Scientist: The target is an archaeal DNA recombination and repair protein Rad51-like C-terminal domain-containing protein.

Target sequence: MKDIEAIEETSISPERLLMKRGITWIEGPGYFGKEIGFLAQETTVALLSENQTVHWIDGAHRFDPSTFFEPLRYRKCGLEEGLRRLYIGRGFTLHQLHALILRVHQETLLTKASLVVVDGLLAMFLDEQIRRYEGRAILRHCLHSLQKLSKHCAVIIIDGHVKSRLHQQLKHTVKIHADRHLHGYWQTARKRVLFLRNTNKSETTLRVLPIMRNQSQLRLGSFTSTCQVVQHPLLSIDVLPTQME

Starting minibinder: GELYDPNYVRILVNKKGQLVLVQELPGSDPNHVEVVIYTPDGELVDRYEMQLPEGATIDEVREMIDRR

Predicted structure:
């Protein structure tokens, strides 16, 4: 058994963690992770502002392009220049979502995308009248295609906390296909700080992230786009990364 | 120029600096699209449907939208 005290502590920004090749499954609050999606948006904007291509697949009928406008302007990236590199796939049915995911592997070879986001992957599997066996087969097929894709780019799957037993079973399938699983939760009901926990390791890793604020708060000087991440060993779980003085 | 791909929602900028989404409608005709226009602050300006010519480029789609 490894000595936990020998585990190297690392500090990494959420954007750098989410840009790694492989599948990162992020699970967070809100309907199928609606409230944790800003991490994928920040990662996307960072890549777009550096002339990288991103594919965003909307599995939950919720893509809102206006959420990208201010973050792109903050990074001094022209809106058209950045958004030309963003490919948005929208499925209106589970079978359309399935087709989009299967197609994206080959399409990213052409666009040379650095990131694929699958937002709310499981929503249609739970919302549609589909036989359990068929839904599982479609999901395995999607995840297999995403695994192949993840060999050459980063993949983010956004998911939420759902109590459905079917959702729990489908989440197990996602977990075994993912290279990383991050569980996010708000520190308080005011939703100013999000904690991320890496659940693929034998210990809980506590992380403190500043949240992105809307532009009215930016004009008041309150926006913080830099995230502090401390992957902490078991010995000091109450330590917060500091940009506070 | 780059061809419009109906499998993707594309975000364009019109001559007024507004953001324009071009997206496929549910149905069988991938060139029958919805155009949604937002201010840079995210306020909805307009929403309508149009028929794109087959093989249109992104610039051609922008010009058709601008002429409206």
């Amino acid at each position: 058994m490894k000595d936990i005290e020998a585990i190297e502590e690392t500090s990494i920004s959420p954007e750098r963690l989410l840009m790694k090749r492989g599948i990162t499954w992020i699970e967070g609050p809100g309907y199928f992770g609606k409230e944790i999606g800003f991490l994928a948006q920040e990662t996307t904007v960072a890549l777009l502002s550096e002339n990288q291509t991103v594919h965003w697949i909307d599995g939950a009928h919720r893509f809102d392009p206006s959420t990208f406008f201010e973050p792109l302007r903050y990074r001094k990236c022209g809106l058209e220049e950045g958004l030309r590199r963003l490919y948005i796939g929208r499925g209106f049915t589970l079978h359309q979502l399935h087709a989009l995911i299967l197609r994206v592997h080959q399409e990213t070879l052409l666009t040379k995308a650095s990131l694929v986001v699958v937002d709310g992957l499981l929503a249609m599997f739970l919302d549609e009248q589909i036989r359990r066996y068929e839904g599982r087969a479609i999901l395995r097929h999607c995840l297999h295609s995403l695994q192949k894709l993840s060999k050459h780019c980063a993949v983010i799957i956004i998911d939420g906390h759902v109590k459905s037993r079917l959702h729990q079973q489908l989440k197990h399938t996602v977990k075994i296909h993912a290279d990383r699983h991050l569980h996010g939760y708000w520190q308080t009901a005011r939703k100013r700080v999000l904690f991320l926990r890496n659940t693929n390791k034998s210990e809980t890793t506590l992380r403190v992230l500043p949240i992105m604020r809307n532009q009215s708060q930016l004009r008041l000087g309150s926006f913080t786009s830099t995230c502090q991440v401390v992957q902490h060993p078991l010995l000091s779980i109450d330590v917060l990364p500091t940009q506070m003085e | 120029g780059e061809l419009y791909d109906p499998n993707y929602v594309r975000i364009l900028v019109n001559k007024k600096g507004q953001l324009v989404l071009v997206q496929e409608l549910p149905g069988s005709d991938p060139n029958h699209v919805e155009v949604v226009i937002y201010t840079p602050d995210g306020e909805l300006v307009d929403r309508y449907e149009m028929q794109l010519p087959e093989g249109a480029t992104i610039d051609e789609v922008r010009e058709m939208i601008d002429r409206r």

Colleague: All structures and binding outcomes here are computed, not measured.

Scientist: What's the predicted effect of the binder edits Y8→K and L44→E?

Colleague: Neutral, so the start remains the working design. Loop residue Y8 rests against the target's H55, Y87 and I88 and hydrogen-bonds to its E107, while the binder's L44 has no lasting contact. The variant can't be placed reliably, so its contacts are unknown.

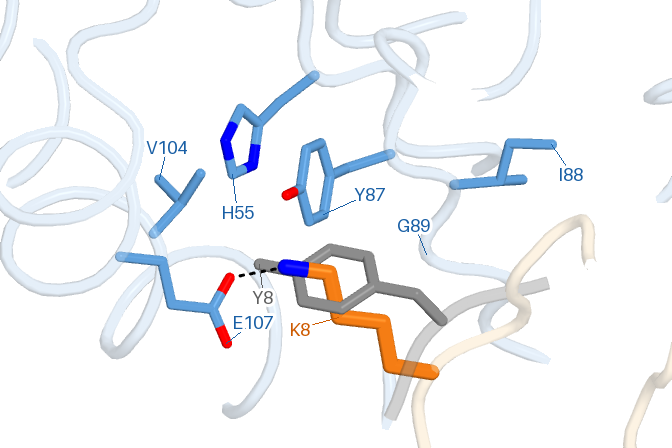
Y8→K near target Y87, I88 and E107, with the old side chain gray, the new one orange and target residues blue. These views use one predicted model apiece and draw its polar contacts as dashes; the text counts only contacts that most of the models share.

Scientist: Evaluate I11→E: better binder, worse binder, or equivalent?

Colleague: Worse in the prediction. I11, on the first strand, nestles among the target's P65, L83 and I88. The new pose is uncertain, but burying a charge in that nonpolar patch is probably costly.

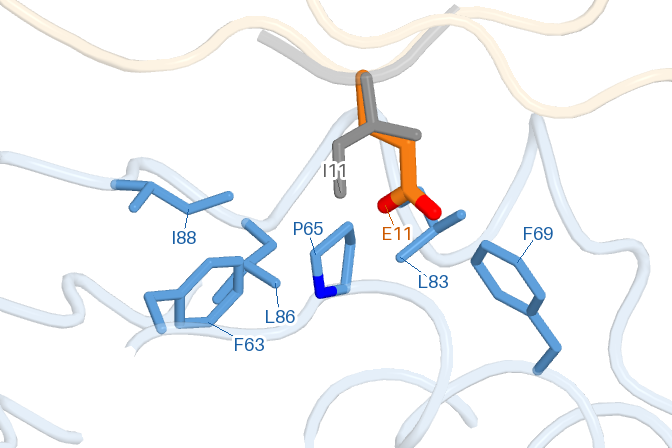
I11→E laid onto the earlier pose, near target P65, L83 and I88.

Scientist: If the binder carried Y8→H, would binding get stronger?

Colleague: No, it's expected to stay about the same, so tyrosine stays. Histidine offers a smaller polar ring, but without a dependable pose we can't tell which contacts survive.

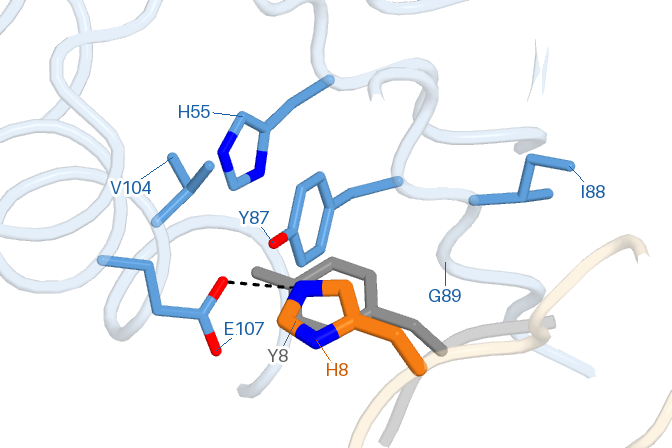
Y8→H beside target H55, Y87, I88 and E107.

Scientist: What's the effect of Y38→E?

Colleague: Negative, as modelled. Y38, on the third strand, leans on the target's P65. No trustworthy pose emerges for glutamate, though a charged group seems a poor substitute for a ring covering proline.

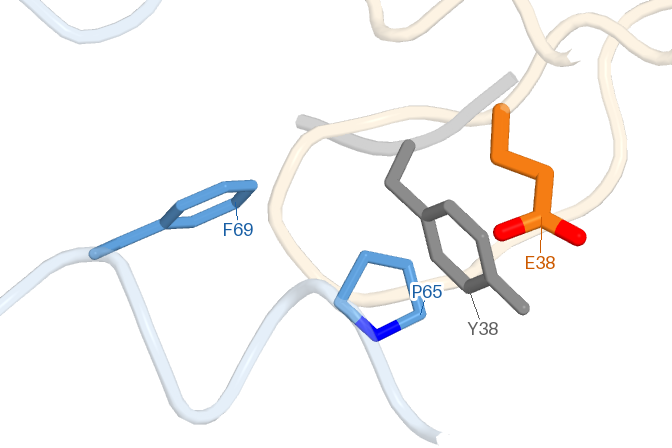
Y38→E near target P65 and F69.

Scientist: How do R10→Y and R62→A rate together?

Colleague: Equivalent in predicted binding, so neither is kept. On the first strand, R10 touches target Y87 and hydrogen-bonds to the backbone of target R84. In the binder's helix, R62 forms a salt bridge with target E80 but sits near the like-charged R84. Neither replacement holds a contact. The binder shifts, however, and new hydrogen bonds from its N7 and Y8 to the target's R90 and R103 may compensate.

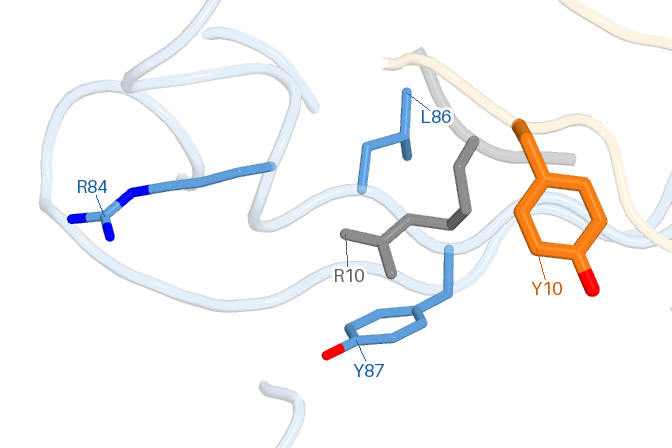
R10→Y near target R84, L86 and Y87.

Scientist: Would V9→I with E24→R strengthen binding?

Colleague: Yes, it's predicted to, and both enter the working design. Loop residue 9 keeps its backbone hydrogen bond and packing with target I88, though it leaves target R90. On the second strand, R24 only grazes the target's F92 and Q96, while binder N7 gains contact with target L100. A larger nonpolar side chain may suit the surface around I88, but this step doesn't separate the edits.

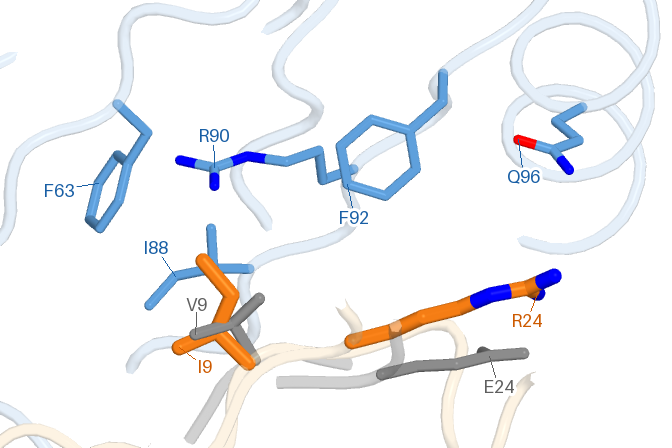
V9→I and E24→R with target F63, I88, R90, F92 and Q96.

Scientist: What's the computed effect of P26→Q plus D41→W?

Colleague: Neutral. Both are loop positions. Residue 26 meets target F92 either way, and residue 41 trades a backbone hydrogen bond to target R73 for packing against it, perhaps an even exchange. Neither edit carries forward.

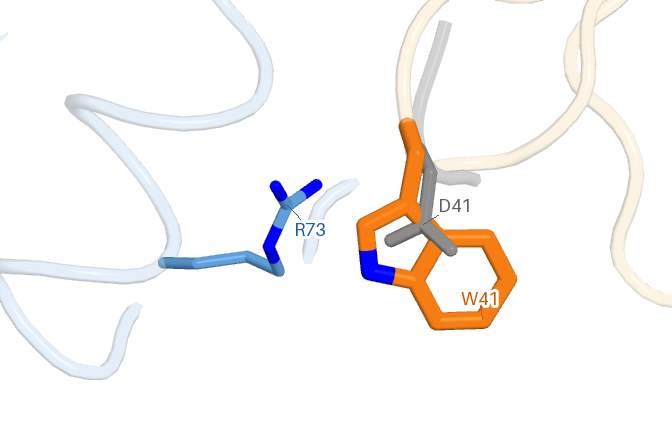
D41→W beside target R73, with the old binder laid onto the new pose.

Scientist: Evaluate L21→I: better, worse, or equivalent?

Colleague: A far better binder by prediction, so it's kept. Both side chains reach from the second strand to target P65. Elsewhere, binder Y8 moves its packing from the target's Y87 and E107 to L100 and R103, binder R24 settles onto target F92, and binder D5 escapes the like charge of E107. Isoleucine branches closer to the backbone, which may adjust how the whole binder sits.

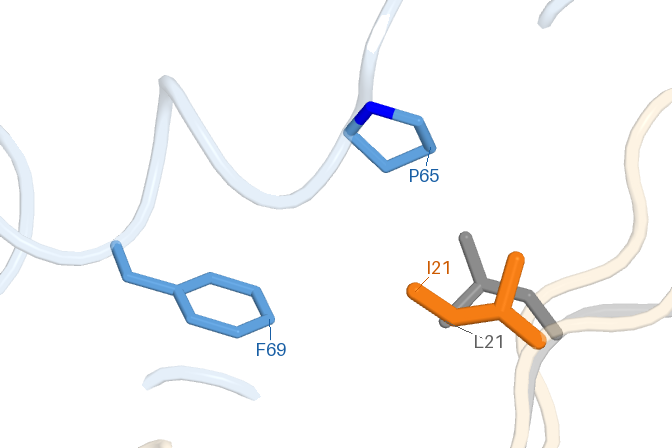
L21→I near target P65 and F69.

Scientist: If the binder carried I11→W, would it bind more tightly?

Colleague: No, modelled binding weakens sharply. Isoleucine touches the target's L83 and I88. Tryptophan keeps L83 and reaches target P65 and F69, but gives up I88. Despite those extra partners, the ring is probably too bulky to fit well.

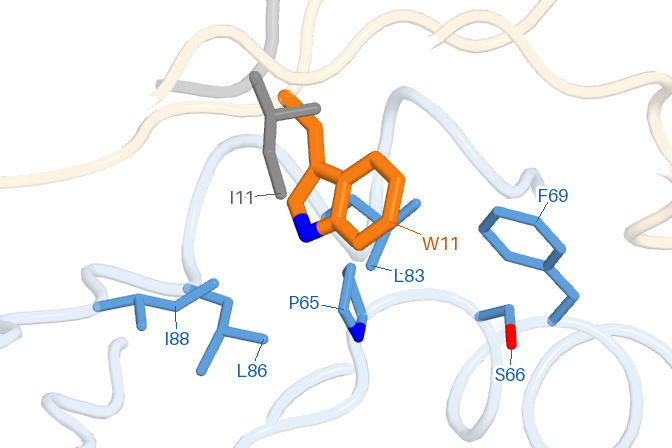
I11→W among target P65, F69, L83 and I88.

Scientist: What effect does P6→V have?

Colleague: A strongly negative one, in the prediction. This loop proline only brushes target F92, and valine makes no lasting contact. Yet binder Y8 slips from the target's L100 and R103 back to Y87 and E107, and binder D5 again approaches that glutamate. Proline's rigidity may hold the loop in a useful shape.

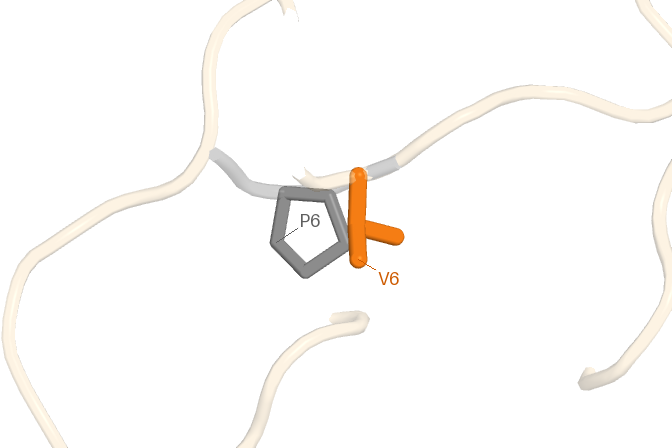
P6→V, with no target residue close enough to draw.

Scientist: Is Y8→K alone, on the current working design, better, worse, or equivalent?

Colleague: Better, as computed, and it's adopted. Tyrosine lies against the target's I88, G89, L100 and R103 and hydrogen-bonds to its E107. Lysine forms a salt bridge with E107, which apparently outweighs the lost packing and the nearby positive R103. Its earlier neutral result came with L44→E and before the other edits, so context may matter.

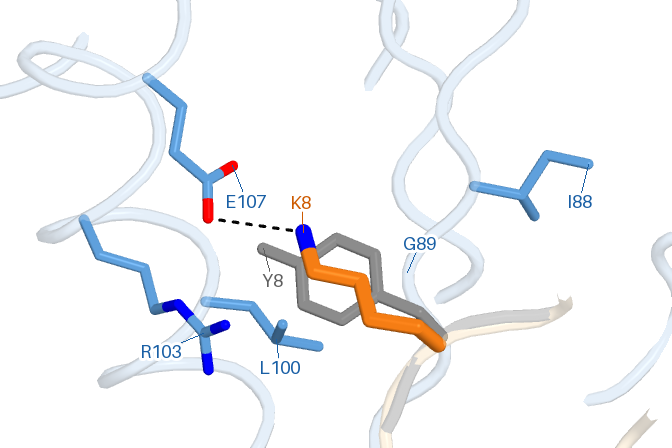
Y8→K near target I88, L100, R103 and E107.

Scientist: Would I9→V with I11→F make binding stronger?

Colleague: No, it's expected to weaken instead. V9 retains the target's F63 and I88, backbone bond included, and adds R90. F11 retains the target's L83 and I88 and adds P65. Those contacts don't explain the decline. An awkward aromatic fit would echo the tryptophan result, but either edit could be responsible.

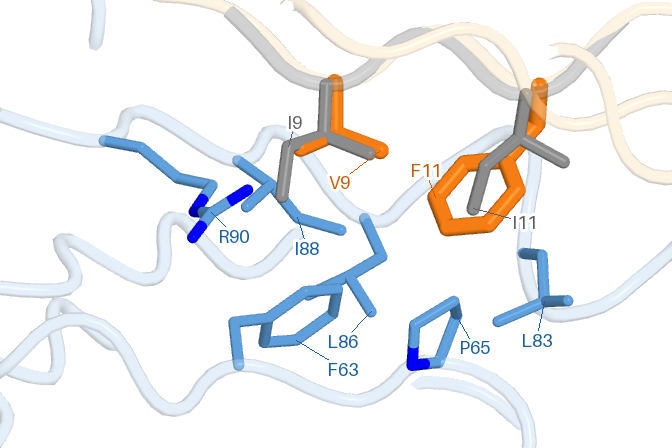
I9→V and I11→F with target F63, P65, L83, I88 and R90.

Scientist: What's the predicted effect of R62→S?

Colleague: Neutral, so arginine stays. In the working design's pose, neither side chain at this helix position steadily engages the target, which probably explains the tolerance.

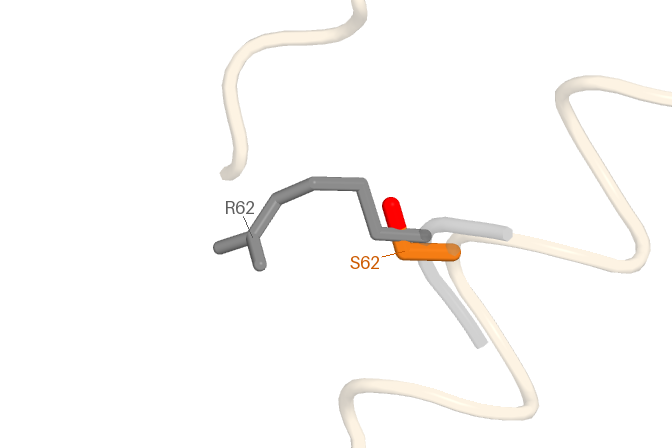
R62→S, with no target residue near enough to show.

Scientist: How would you rate K8→M together with Y38→L?

Colleague: A far worse binder, by prediction. M8 loses the salt bridge to target E107 and lies along the target's Y87, I88 and G89. L38 touches target F69 as tyrosine does, but the pose moves and binder R24 leaves target F92. Losing the charge pair, the ring, or both could account for it.

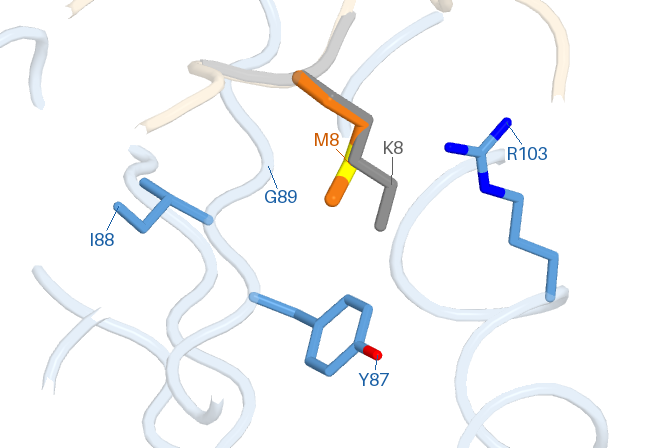
K8→M near target Y87, I88, G89 and R103, with the old binder laid onto the new pose.

Scientist: With R24→N and Y38→R, would binding improve?

Colleague: No, computed binding falls steeply. N24 stays against target F92 and adds hydrogen bonds to target R90, but binder N7 loses bonds to R90's backbone and target Q96. R38 merely skims the target's S66 and F69, where tyrosine rests against F69. That fits a preference for tyrosine at 38, though the paired edits leave the cause open.

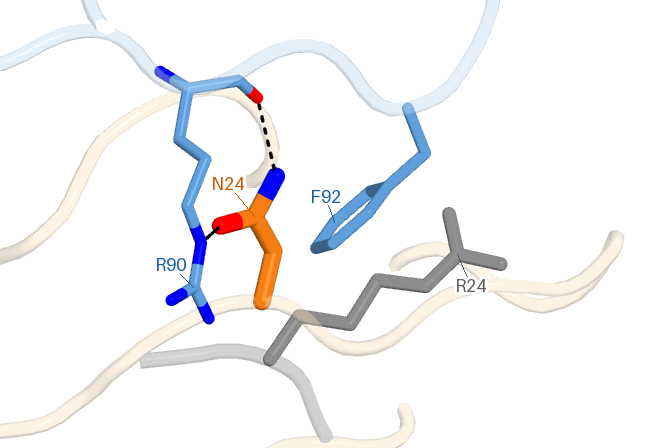
R24→N beside target R90 and F92.

Scientist: What's the effect of R24→D plus P26→I?

Colleague: Neutral as modelled, so neither is kept. Aspartate contacts target F92 as arginine does, and I26 just grazes that ring, where proline has no steady contact. Charge at binder position 24 seems to matter little.

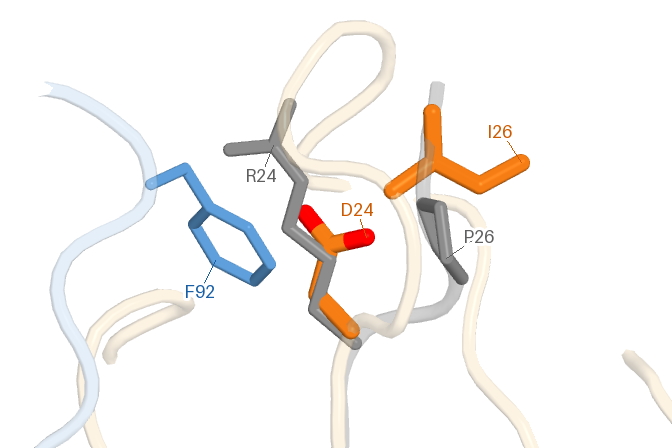
R24→D and P26→I near target F92.

Scientist: Which design ranks best overall?

Colleague: The one carrying Y8→K, V9→I, L21→I and E24→R. It's predicted to bind far better than the start, with a confidently modelled interface.

Its sequence: GELYDPNKIRILVNKKGQLVIVQRLPGSDPNHVEVVIYTPDGELVDRYEMQLPEGATIDEVREMIDRR

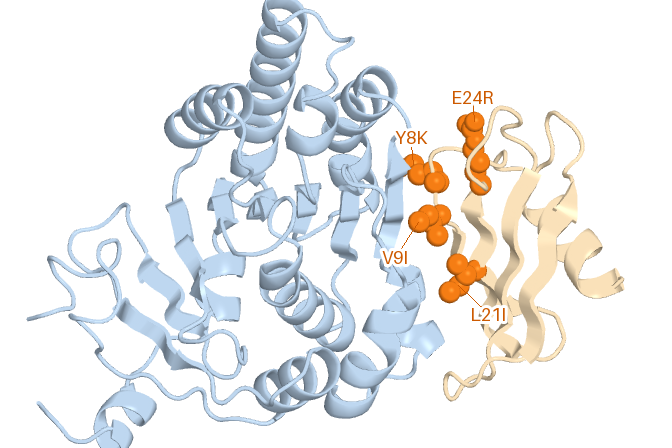
The final complex, with the target pale blue, the binder pale orange and side chains that differ from the start as orange spheres.

Scientist: So what does this target want from a binder?

Colleague: The predictions favor a binder loop that pairs backbone to backbone, through N7 and I9, with the target's R90 and I88. They prefer proline at 6, probably for shape, and in this setting lysine at 8, facing target E107. Binder D5 adds a salt bridge to target R103.

Against the nonpolar surface, they favor branched aliphatic side chains: I9 on target F63 and I88, I11 on target L83 and I88, and especially I21 on target P65. Binder L19 and Y38 cover target F69, and no variant lacking that tyrosine holds its rank. Binder positions 24, 26 and 62 look tolerant. The predictions argue against a negative charge or a large ring at 11, a charge at 38, and giving up the proline at 6.